Mutations in a minibinder against a cyclophilin-like domain-containing protein

Target sequence: MKQIMGATFLAAVLTLNLGGSALAQDRIVISSDWGKVTAELADNAAARALSAMLPLTIEMDDHLRQEKTGDLPAALPAAPRQRDFSAGTLGLWSAGDFVIYYREGRVPQPGIVILGQIQGDVSIFDRPGKLTIKVEKTR

Starting binder: PSPEQAADDESDRRRLLRLLRRMQEYLADPDDIKENGGQIALILQTIQEILALGIPILPEEQALAERVVARAKAALAALAQ

This is the structural model for those sequences.
């Protein structure tokens, strides 16, 4: 039986190829006194819940010259975790512990939820001290 | 305390609780303790600095902090051997 998908080869192949453009579900802007970056949110339940609570203002602290950390106003739903991360990763530790990594690394078990990836100059975060960020959807 | 001081104290309290949770995750698995001794030491130092501020926290939060600090010190001592 020949799949009727033969006709859809034109569209399905095109959508698969075009989907490889790395466009995420939602884009956000993270702005602060130190600069502004965009990020693409991951395709998972936690990232969708984060998107739904924007805009947010978050006070961030520096942690280990590797990341900025702050609290979300509510816990996010469960999503798959992983231990490795890259520079620019937006991560979630337990209970709404939001992180912006500006260096790559690896975390202890059970890992973190990946909320998204910064597209741009993550080095704006690579300095000590507190930082207040505003997180908004790009519309 | 002033509204500004109360907000600063609450910010420091939230940071403390966040660090305590992270330390518990580092301490949960001996392989992670072995792999991450340097990070455990830095988190411990930060916890102790925040505690030294004397900010208002609940008695159960203080008790948790004391247990976590004791466990982190024991883990670091074991790694030094």
């Amino acid at each position: 039986m020949k799949q009727i998908m033969g006709a859809t080869f034109l569209a399905a192949v095109l959508t698969l190829n075009l989907g490889g453009s790395a466009l995420a579900q939602d884009r956000i802007v993270i702005s602060s006194d130190w600069g502004k970056v965009t990020a693409e949110l991951a395709d998972n339940a936690a990232a969708r819940a984060l998107s739904a609570m924007l805009p947010l203002t978050i006070e961030m602290d520096d942690h280990l010259r590797q990341e900025k950390t702050g609290d979300l106003p509510a816990a996010l739903p469960a999503a798959p975790r992983q231990r490795d991360f890259s520079a620019g990763t937006l991560g979630l530790w337990s209970a709404g512990d939001f992180v912006i990594y500006y260096r790559e690394g690896r975390v202890p078990q059970p890992g973190i939820v990946i909320l998204g990836q910064i597209q741009g100059d993550v080095s704006i975060f690579d300095r000590p001290g507190k930082l207040t960020i505003k997180v908004e959807k790009t519309r | 305390p002033s509204p500004e001081q109360a907000a600063d104290d609450e910010s420091d309290r939230r940071r403390l609780l966040r660090l305590l949770r992270r330390m518990q995750e580092y301490l949960a698995d001996p392989d992670d303790i072995k792999e991450n001794g340097g990070q455990i030491a830095l988190i411990l130092q930060t916890i102790q600095e925040i505690l030294a501020l004397g900010i208002p926290i609940l008695p159960e939060e203080q008790a948790l902090a004391e247990r976590v600090v004791a466990r982190a010190k024991a883990a670091l001592a074991a790694l030094a051997q």

All structures and binding outcomes here are computed predictions, not measurements.

1. Problem: The starting binder is the first template, the best design so far on which each variant is built. Its Arg14, in helix 1, only grazes target Asp71. What does mutating arginine 14 to phenylalanine do to affinity? Solution: It lowers predicted affinity, so the template stays. No reliable bound structure emerges, but a hydrophobic ring may suit these polar surroundings poorly.

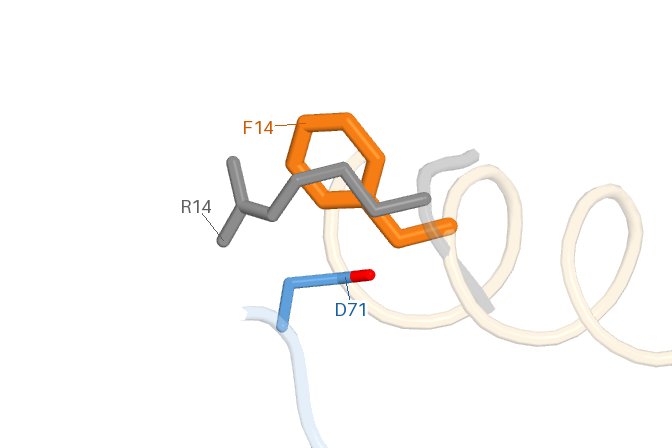
Arginine 14 to phenylalanine near target Asp71, with the old side chain gray, the new one orange and target residues blue. Dashes in these pictures mark polar contacts in a single prediction; a bond that most other predictions lack is treated as absent in the text.

2. Problem: Binder Glu35, in helix 2, forms a salt bridge with target Arg83. What is the consequence of changing glutamate 35 to leucine? Solution: Modelled binding is reduced, and Glu35 stays. The variant's placement is uncertain; the likely cost is the charge pair, which leucine cannot form.

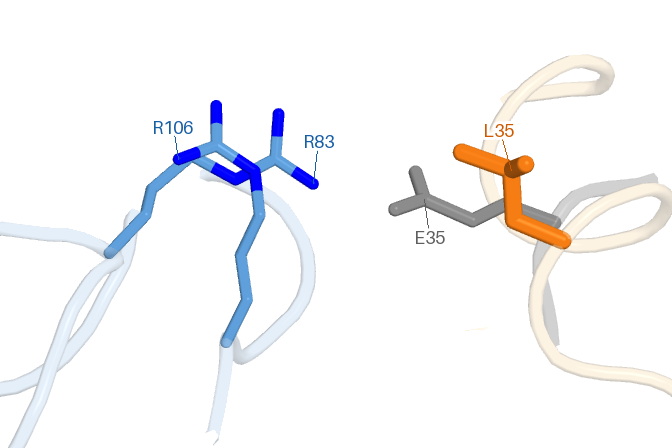
Glutamate 35 to leucine, with target Arg83 and Arg106.

3. Problem: Binder Asp12, in helix 1, scarcely reaches target Lys130. How does aspartate 12 to glutamate change affinity? Solution: It raises predicted affinity, and this variant becomes the template. Glu12 forms a salt bridge with Lys130, probably because an extra methylene carries the same charge farther.

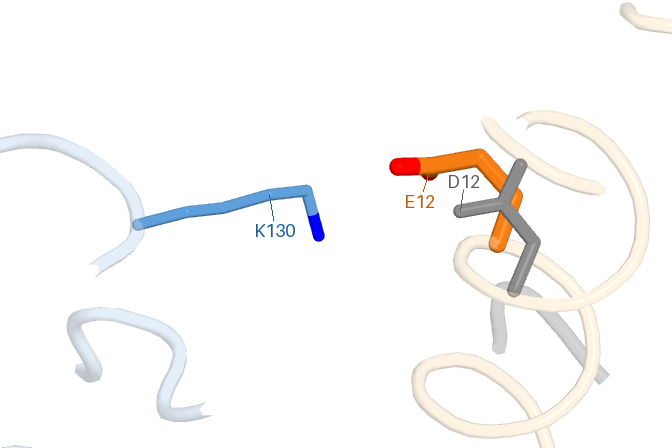
Aspartate 12 to glutamate, with target Lys130.

4. Problem: In helix 1, binder Arg18 pairs with target Asp61 and Asp71 and lies against Gly70 and Asp97, while binder Tyr26 rests on target Pro108. Would arginine 18 to lysine plus tyrosine 26 to glutamine be a step backward? Solution: Yes, predicted binding worsens greatly, and neither is kept. No dependable complex is modelled. Losing arginine's forked tip or tyrosine's ring could be responsible, but the effects cannot be separated.

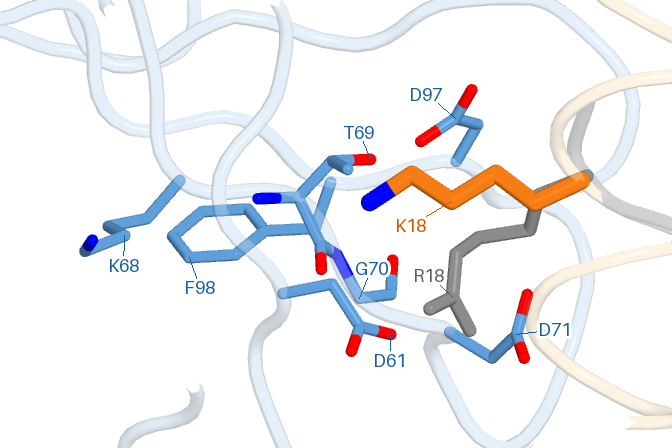
Arginine 18 to lysine, overlaid on the template's pose, with target residues including Asp61, Thr69, Asp71 and Asp97.

5. Problem: Binder Glu12 pairs with target Lys130, and binder Ile43, in helix 2, touches target His63. Does glutamate 12 to asparagine with isoleucine 43 to tryptophan hurt binding? Solution: Yes, computed binding suffers badly, and the template stands. The geometry is unresolved, so the missing charge, crowding by tryptophan or both could be at fault.

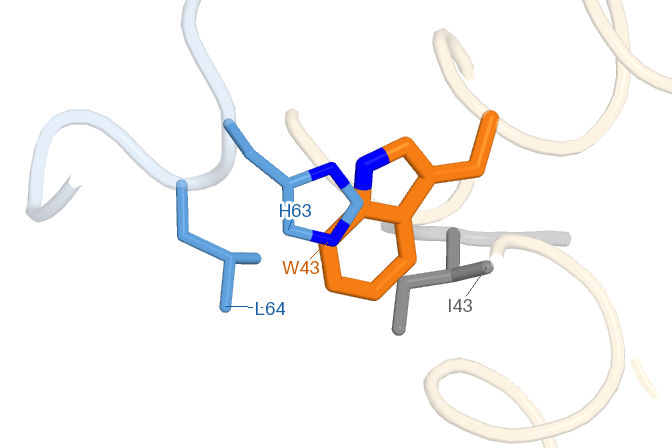
Isoleucine 43 to tryptophan, with target His63 and Leu64.

6. Problem: Binder Arg22, in helix 1, forms salt bridges with target Glu67 and Asp97, hydrogen-bonds to His63 and Thr69, and lies against Trp93. Could arginine 22 to lysine weaken the interaction? Solution: Yes, it is predicted to weaken it sharply, and Arg22 stays. The variant has no convincing placement. Charge alone seems insufficient, perhaps because this site prefers a broad, flat group.

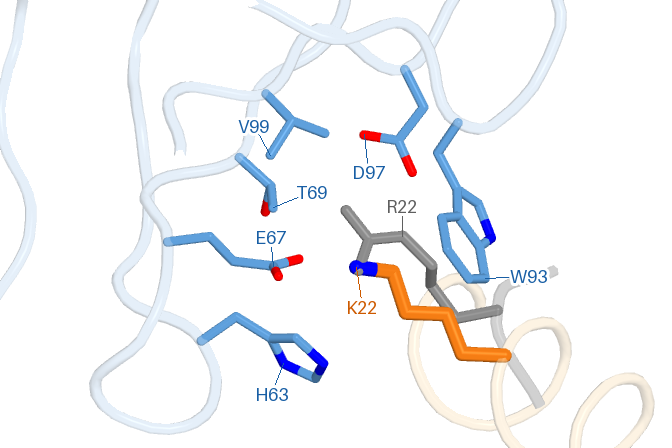
Arginine 22 to lysine, with target His63, Glu67, Thr69, Trp93 and Asp97.

7. Problem: Binder Arg15, in helix 1, leans on target Asp61. What does arginine 15 to glutamate do to affinity? Solution: It lowers predicted affinity steeply and is dropped. The new contacts are uncertain, but an acid beside Asp61 would probably be repelled.

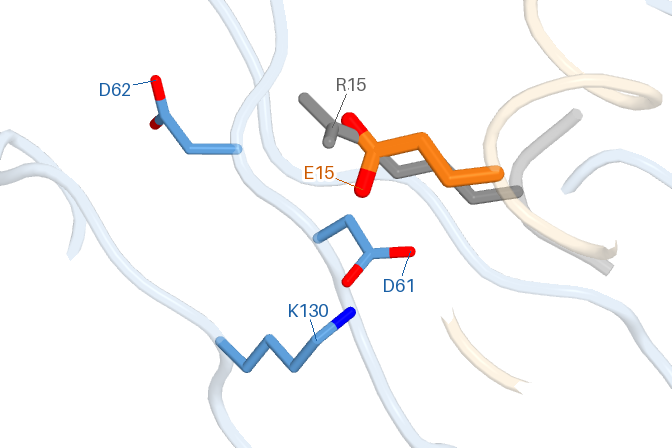
Arginine 15 to glutamate, with target Asp61, Asp62 and Lys130.

8. Problem: Binder Arg22 contacts target His63, Glu67, Thr69, Trp93 and Asp97. What follows from mutating arginine 22 to proline? Solution: Modelled binding is greatly reduced, leaving the template as it is. No trustworthy complex results. Proline probably forfeits those contacts and, lacking a backbone amide hydrogen, may also distort helix 1.

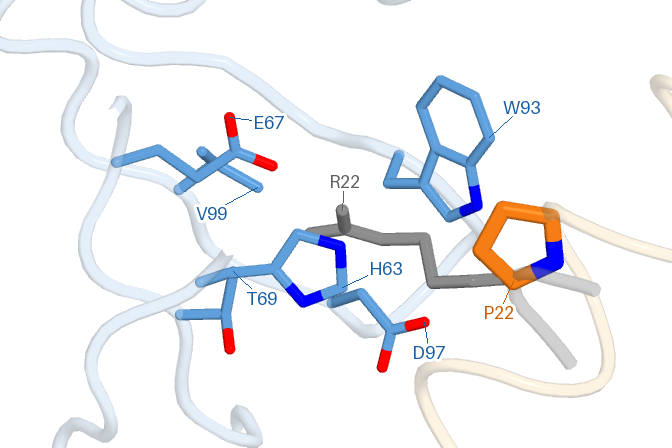
Arginine 22 to proline, with target His63, Glu67, Thr69, Trp93 and Asp97.

9. Problem: In the current template, binder Arg14 makes a salt bridge with target Glu59. How does arginine 14 to valine change affinity? Solution: It is expected to lower it, so Arg14 remains. With no reliable structure, one plausible reading is that valine, hydrophobic and a poor helix former, is ill suited to this polar helical site.

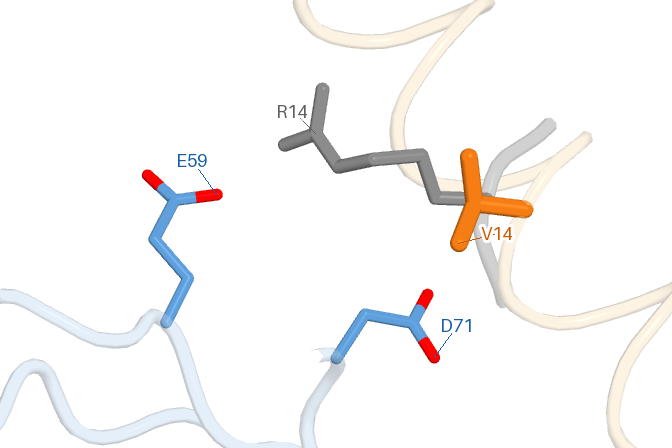
Arginine 14 to valine, with target Glu59 and Asp71.

10. Problem: Binder Asn36, in helix 2, has no lasting contact with the target. Would asparagine 36 to phenylalanine be a step backward? Solution: No, it is a large predicted step forward and gives the new template. Phe36 settles against the target loop of Arg106, Val107 and Pro108, and binder Glu35 gains a salt bridge with Arg106. The ring likely helps by covering loop surface that asparagine leaves unused.

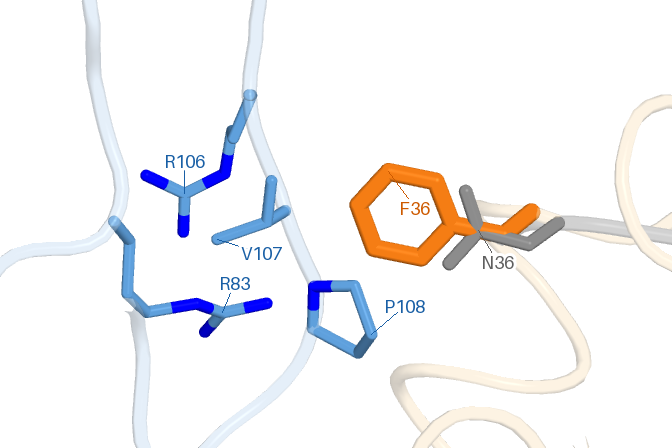
Asparagine 36 to phenylalanine, with target Arg83, Arg106, Val107 and Pro108.

11. Problem: Binder Gly37, in helix 2, does not consistently touch the target. Does glycine 37 to serine hurt binding? Solution: No, the prediction is essentially neutral, and the template keeps glycine. Serine does not engage the target either, which probably explains the tolerance.

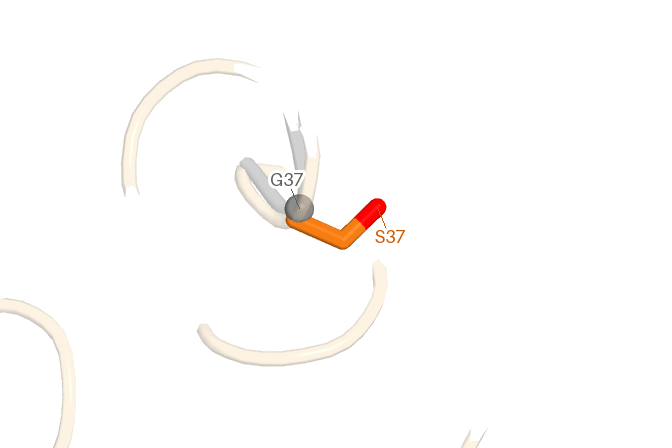
Glycine 37 to serine, with no target residue near enough to draw.

12. Problem: Binder Arg14 now pairs with target Glu59 and Asp71. Could arginine 14 to asparagine weaken the interaction? Solution: Unlikely; computed binding stays similar, and the template is unchanged. Asn14 merely brushes Asp71, so those salt bridges seem dispensable. Polarity may matter more than charge here, although phenylalanine and valine were tested on earlier templates.

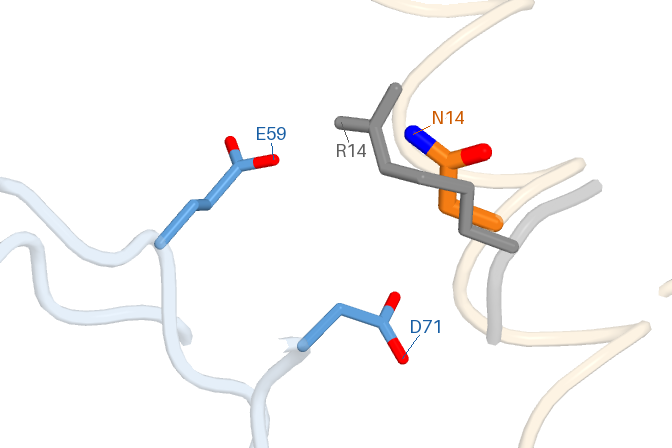
Arginine 14 to asparagine, with target Glu59 and Asp71.

13. Problem: Binder Asp32, in helix 2, pairs with target Arg83, touches Pro108 and hydrogen-bonds to the Gln109 backbone. What does aspartate 32 to tyrosine do to affinity? Solution: It lowers predicted affinity greatly, so Asp32 stays. Tyr32 lies against target Val107 and Pro108 without aspartate's polar bonds. Binder Glu35 also loses its bridges to target Arg83 and Arg106, and binder Phe36 parts from Val107. The bulky ring seems to upset this network, and gains elsewhere, such as a hydrogen bond from binder Tyr26 to target His63, do not compensate.

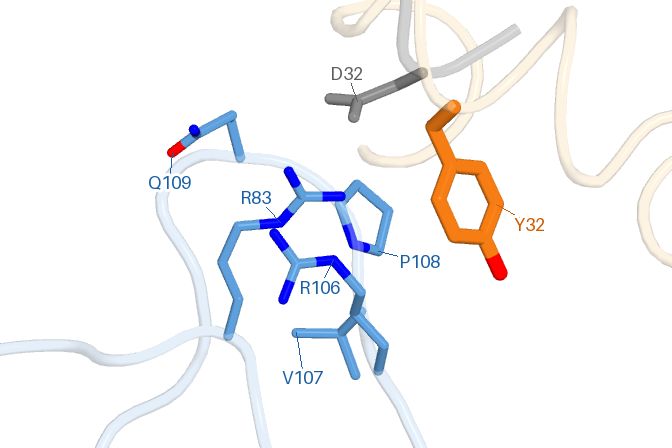
Aspartate 32 to tyrosine, with target Arg83 and Arg106 through Gln109.

14. Problem: Binder Arg22 bridges target Glu67 and Asp97 and rests on Trp93. What is the consequence of arginine 22 to tyrosine? Solution: Modelled binding is about the same, and the template retains arginine. Tyr22 fits against target His63, Thr69, Trp93 and Asp97, while binder Arg21 picks up a salt bridge with Asp97. A flat ring, helped by its neighbour, can apparently stand in for arginine, at least on this template.

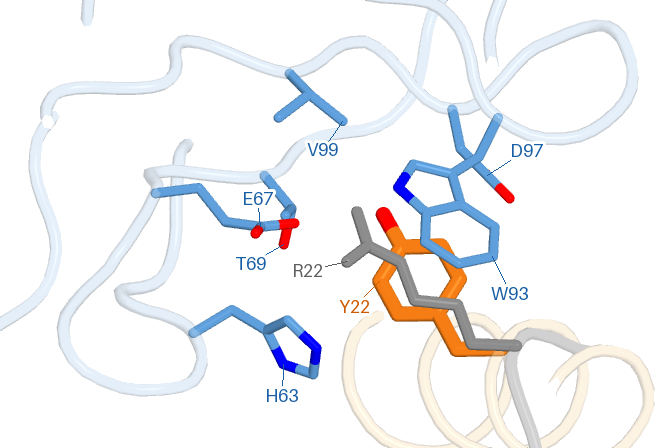
Arginine 22 to tyrosine, with target His63, Glu67, Thr69, Trp93 and Asp97.

15. Problem: Binder Arg18 bridges target Asp61 and Asp71, hydrogen-bonds to Thr69 and touches Gly70 and Asp97. How does arginine 18 to tyrosine change affinity? Solution: Predicted affinity falls sharply, and Arg18 is kept. Tyr18 contacts target His63, Thr69 and Asp97 and hydrogen-bonds to Glu67 and Trp93. Contacts shift along helix 1, and binder Glu12 loses target Lys130. A neutral ring probably cannot replace arginine between the aspartates.

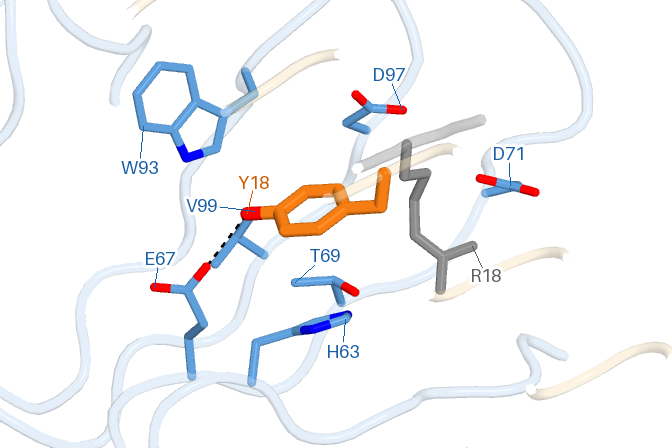
Arginine 18 to tyrosine, with target His63, Glu67, Thr69, Asp71, Trp93 and Asp97.

16. Problem: Binder Glu25, in helix 1, touches target Trp93 and hydrogen-bonds to Ser94; binder Ile43 sits against target His63 and Leu64. Would glutamate 25 to threonine with isoleucine 43 to tyrosine be a step backward? Solution: No, predicted binding improves, and both enter the template. Thr25 contacts target Trp93 and Pro108, while Tyr43 keeps isoleucine's partners and adds a hydrogen bond to His63. Binder Leu19 also reaches His63. A closer fit may explain the gain, but neither mutation can be credited alone.

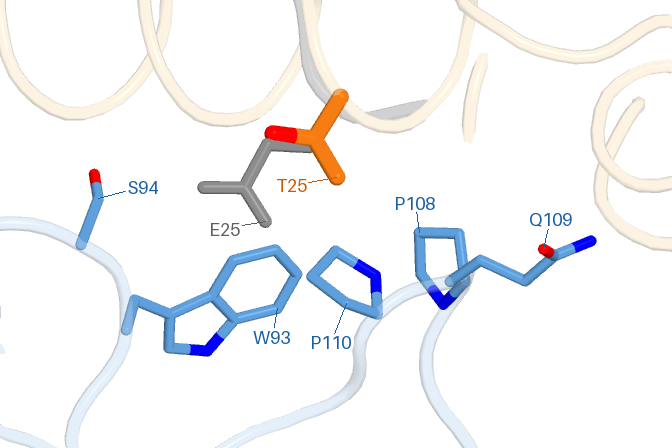
Glutamate 25 to threonine, with target Trp93, Ser94 and Pro108 through Pro110.

17. Problem: Binder Arg15 rests on target Asp61, and binder Asp32 engages target Arg83, Pro108 and the Gln109 backbone. Does arginine 15 to isoleucine with aspartate 32 to leucine hurt binding? Solution: Yes, computed binding suffers severely, and neither is adopted. No clear bound arrangement emerges. Each mutation removes a charge that complements the target, so either or both may be responsible.

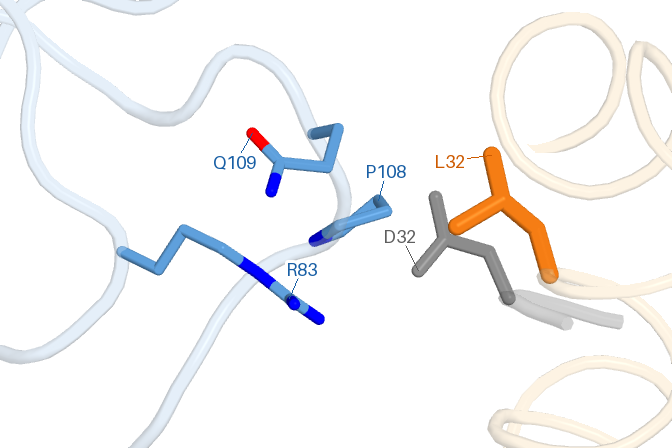
Aspartate 32 to leucine, with target Arg83, Pro108 and Gln109.

The best design is variant 16, which is predicted to bind far better than the start and has a confidently modelled interface. It carries aspartate 12 to glutamate, glutamate 25 to threonine, asparagine 36 to phenylalanine and isoleucine 43 to tyrosine.

Final binder: PSPEQAADDESERRRLLRLLRRMQTYLADPDDIKEFGGQIALYLQTIQEILALGIPILPEEQALAERVVARAKAALAALAQ

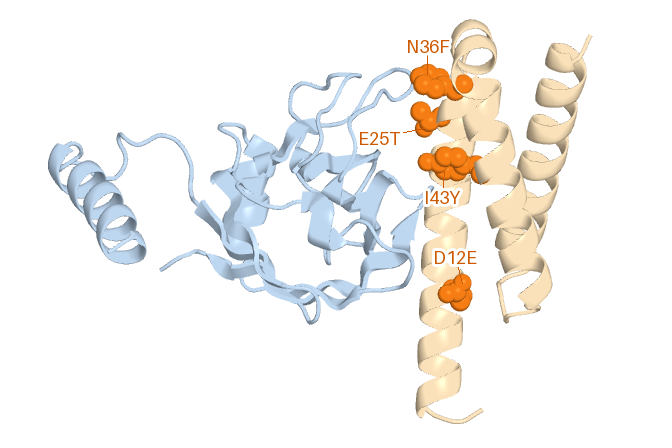
The final complex, with the target pale blue, the binder pale orange and side chains that differ from the start as orange spheres.

On binder helix 1, the predictions favor arginine at 18 between target Asp61 and Asp71, and a broad, flat side chain, arginine or tyrosine, at 22 against target Trp93. They also favor keeping Arg15 beside target Asp61 and using glutamate at 12 to reach target Lys130. Position 14 accepts arginine or asparagine.

On helix 2, they favor acids at 32 and 35 facing target Arg83, and phenylalanine at 36 against the target loop from Arg106 to Pro108. Binder Tyr43, by target His63, and binder Thr25, by target Trp93, are supported only as a pair. The predictions argue against hydrophobic residues at 14 or 35, an acid at 15, tyrosine at 18 or 32, and lysine or proline at 22.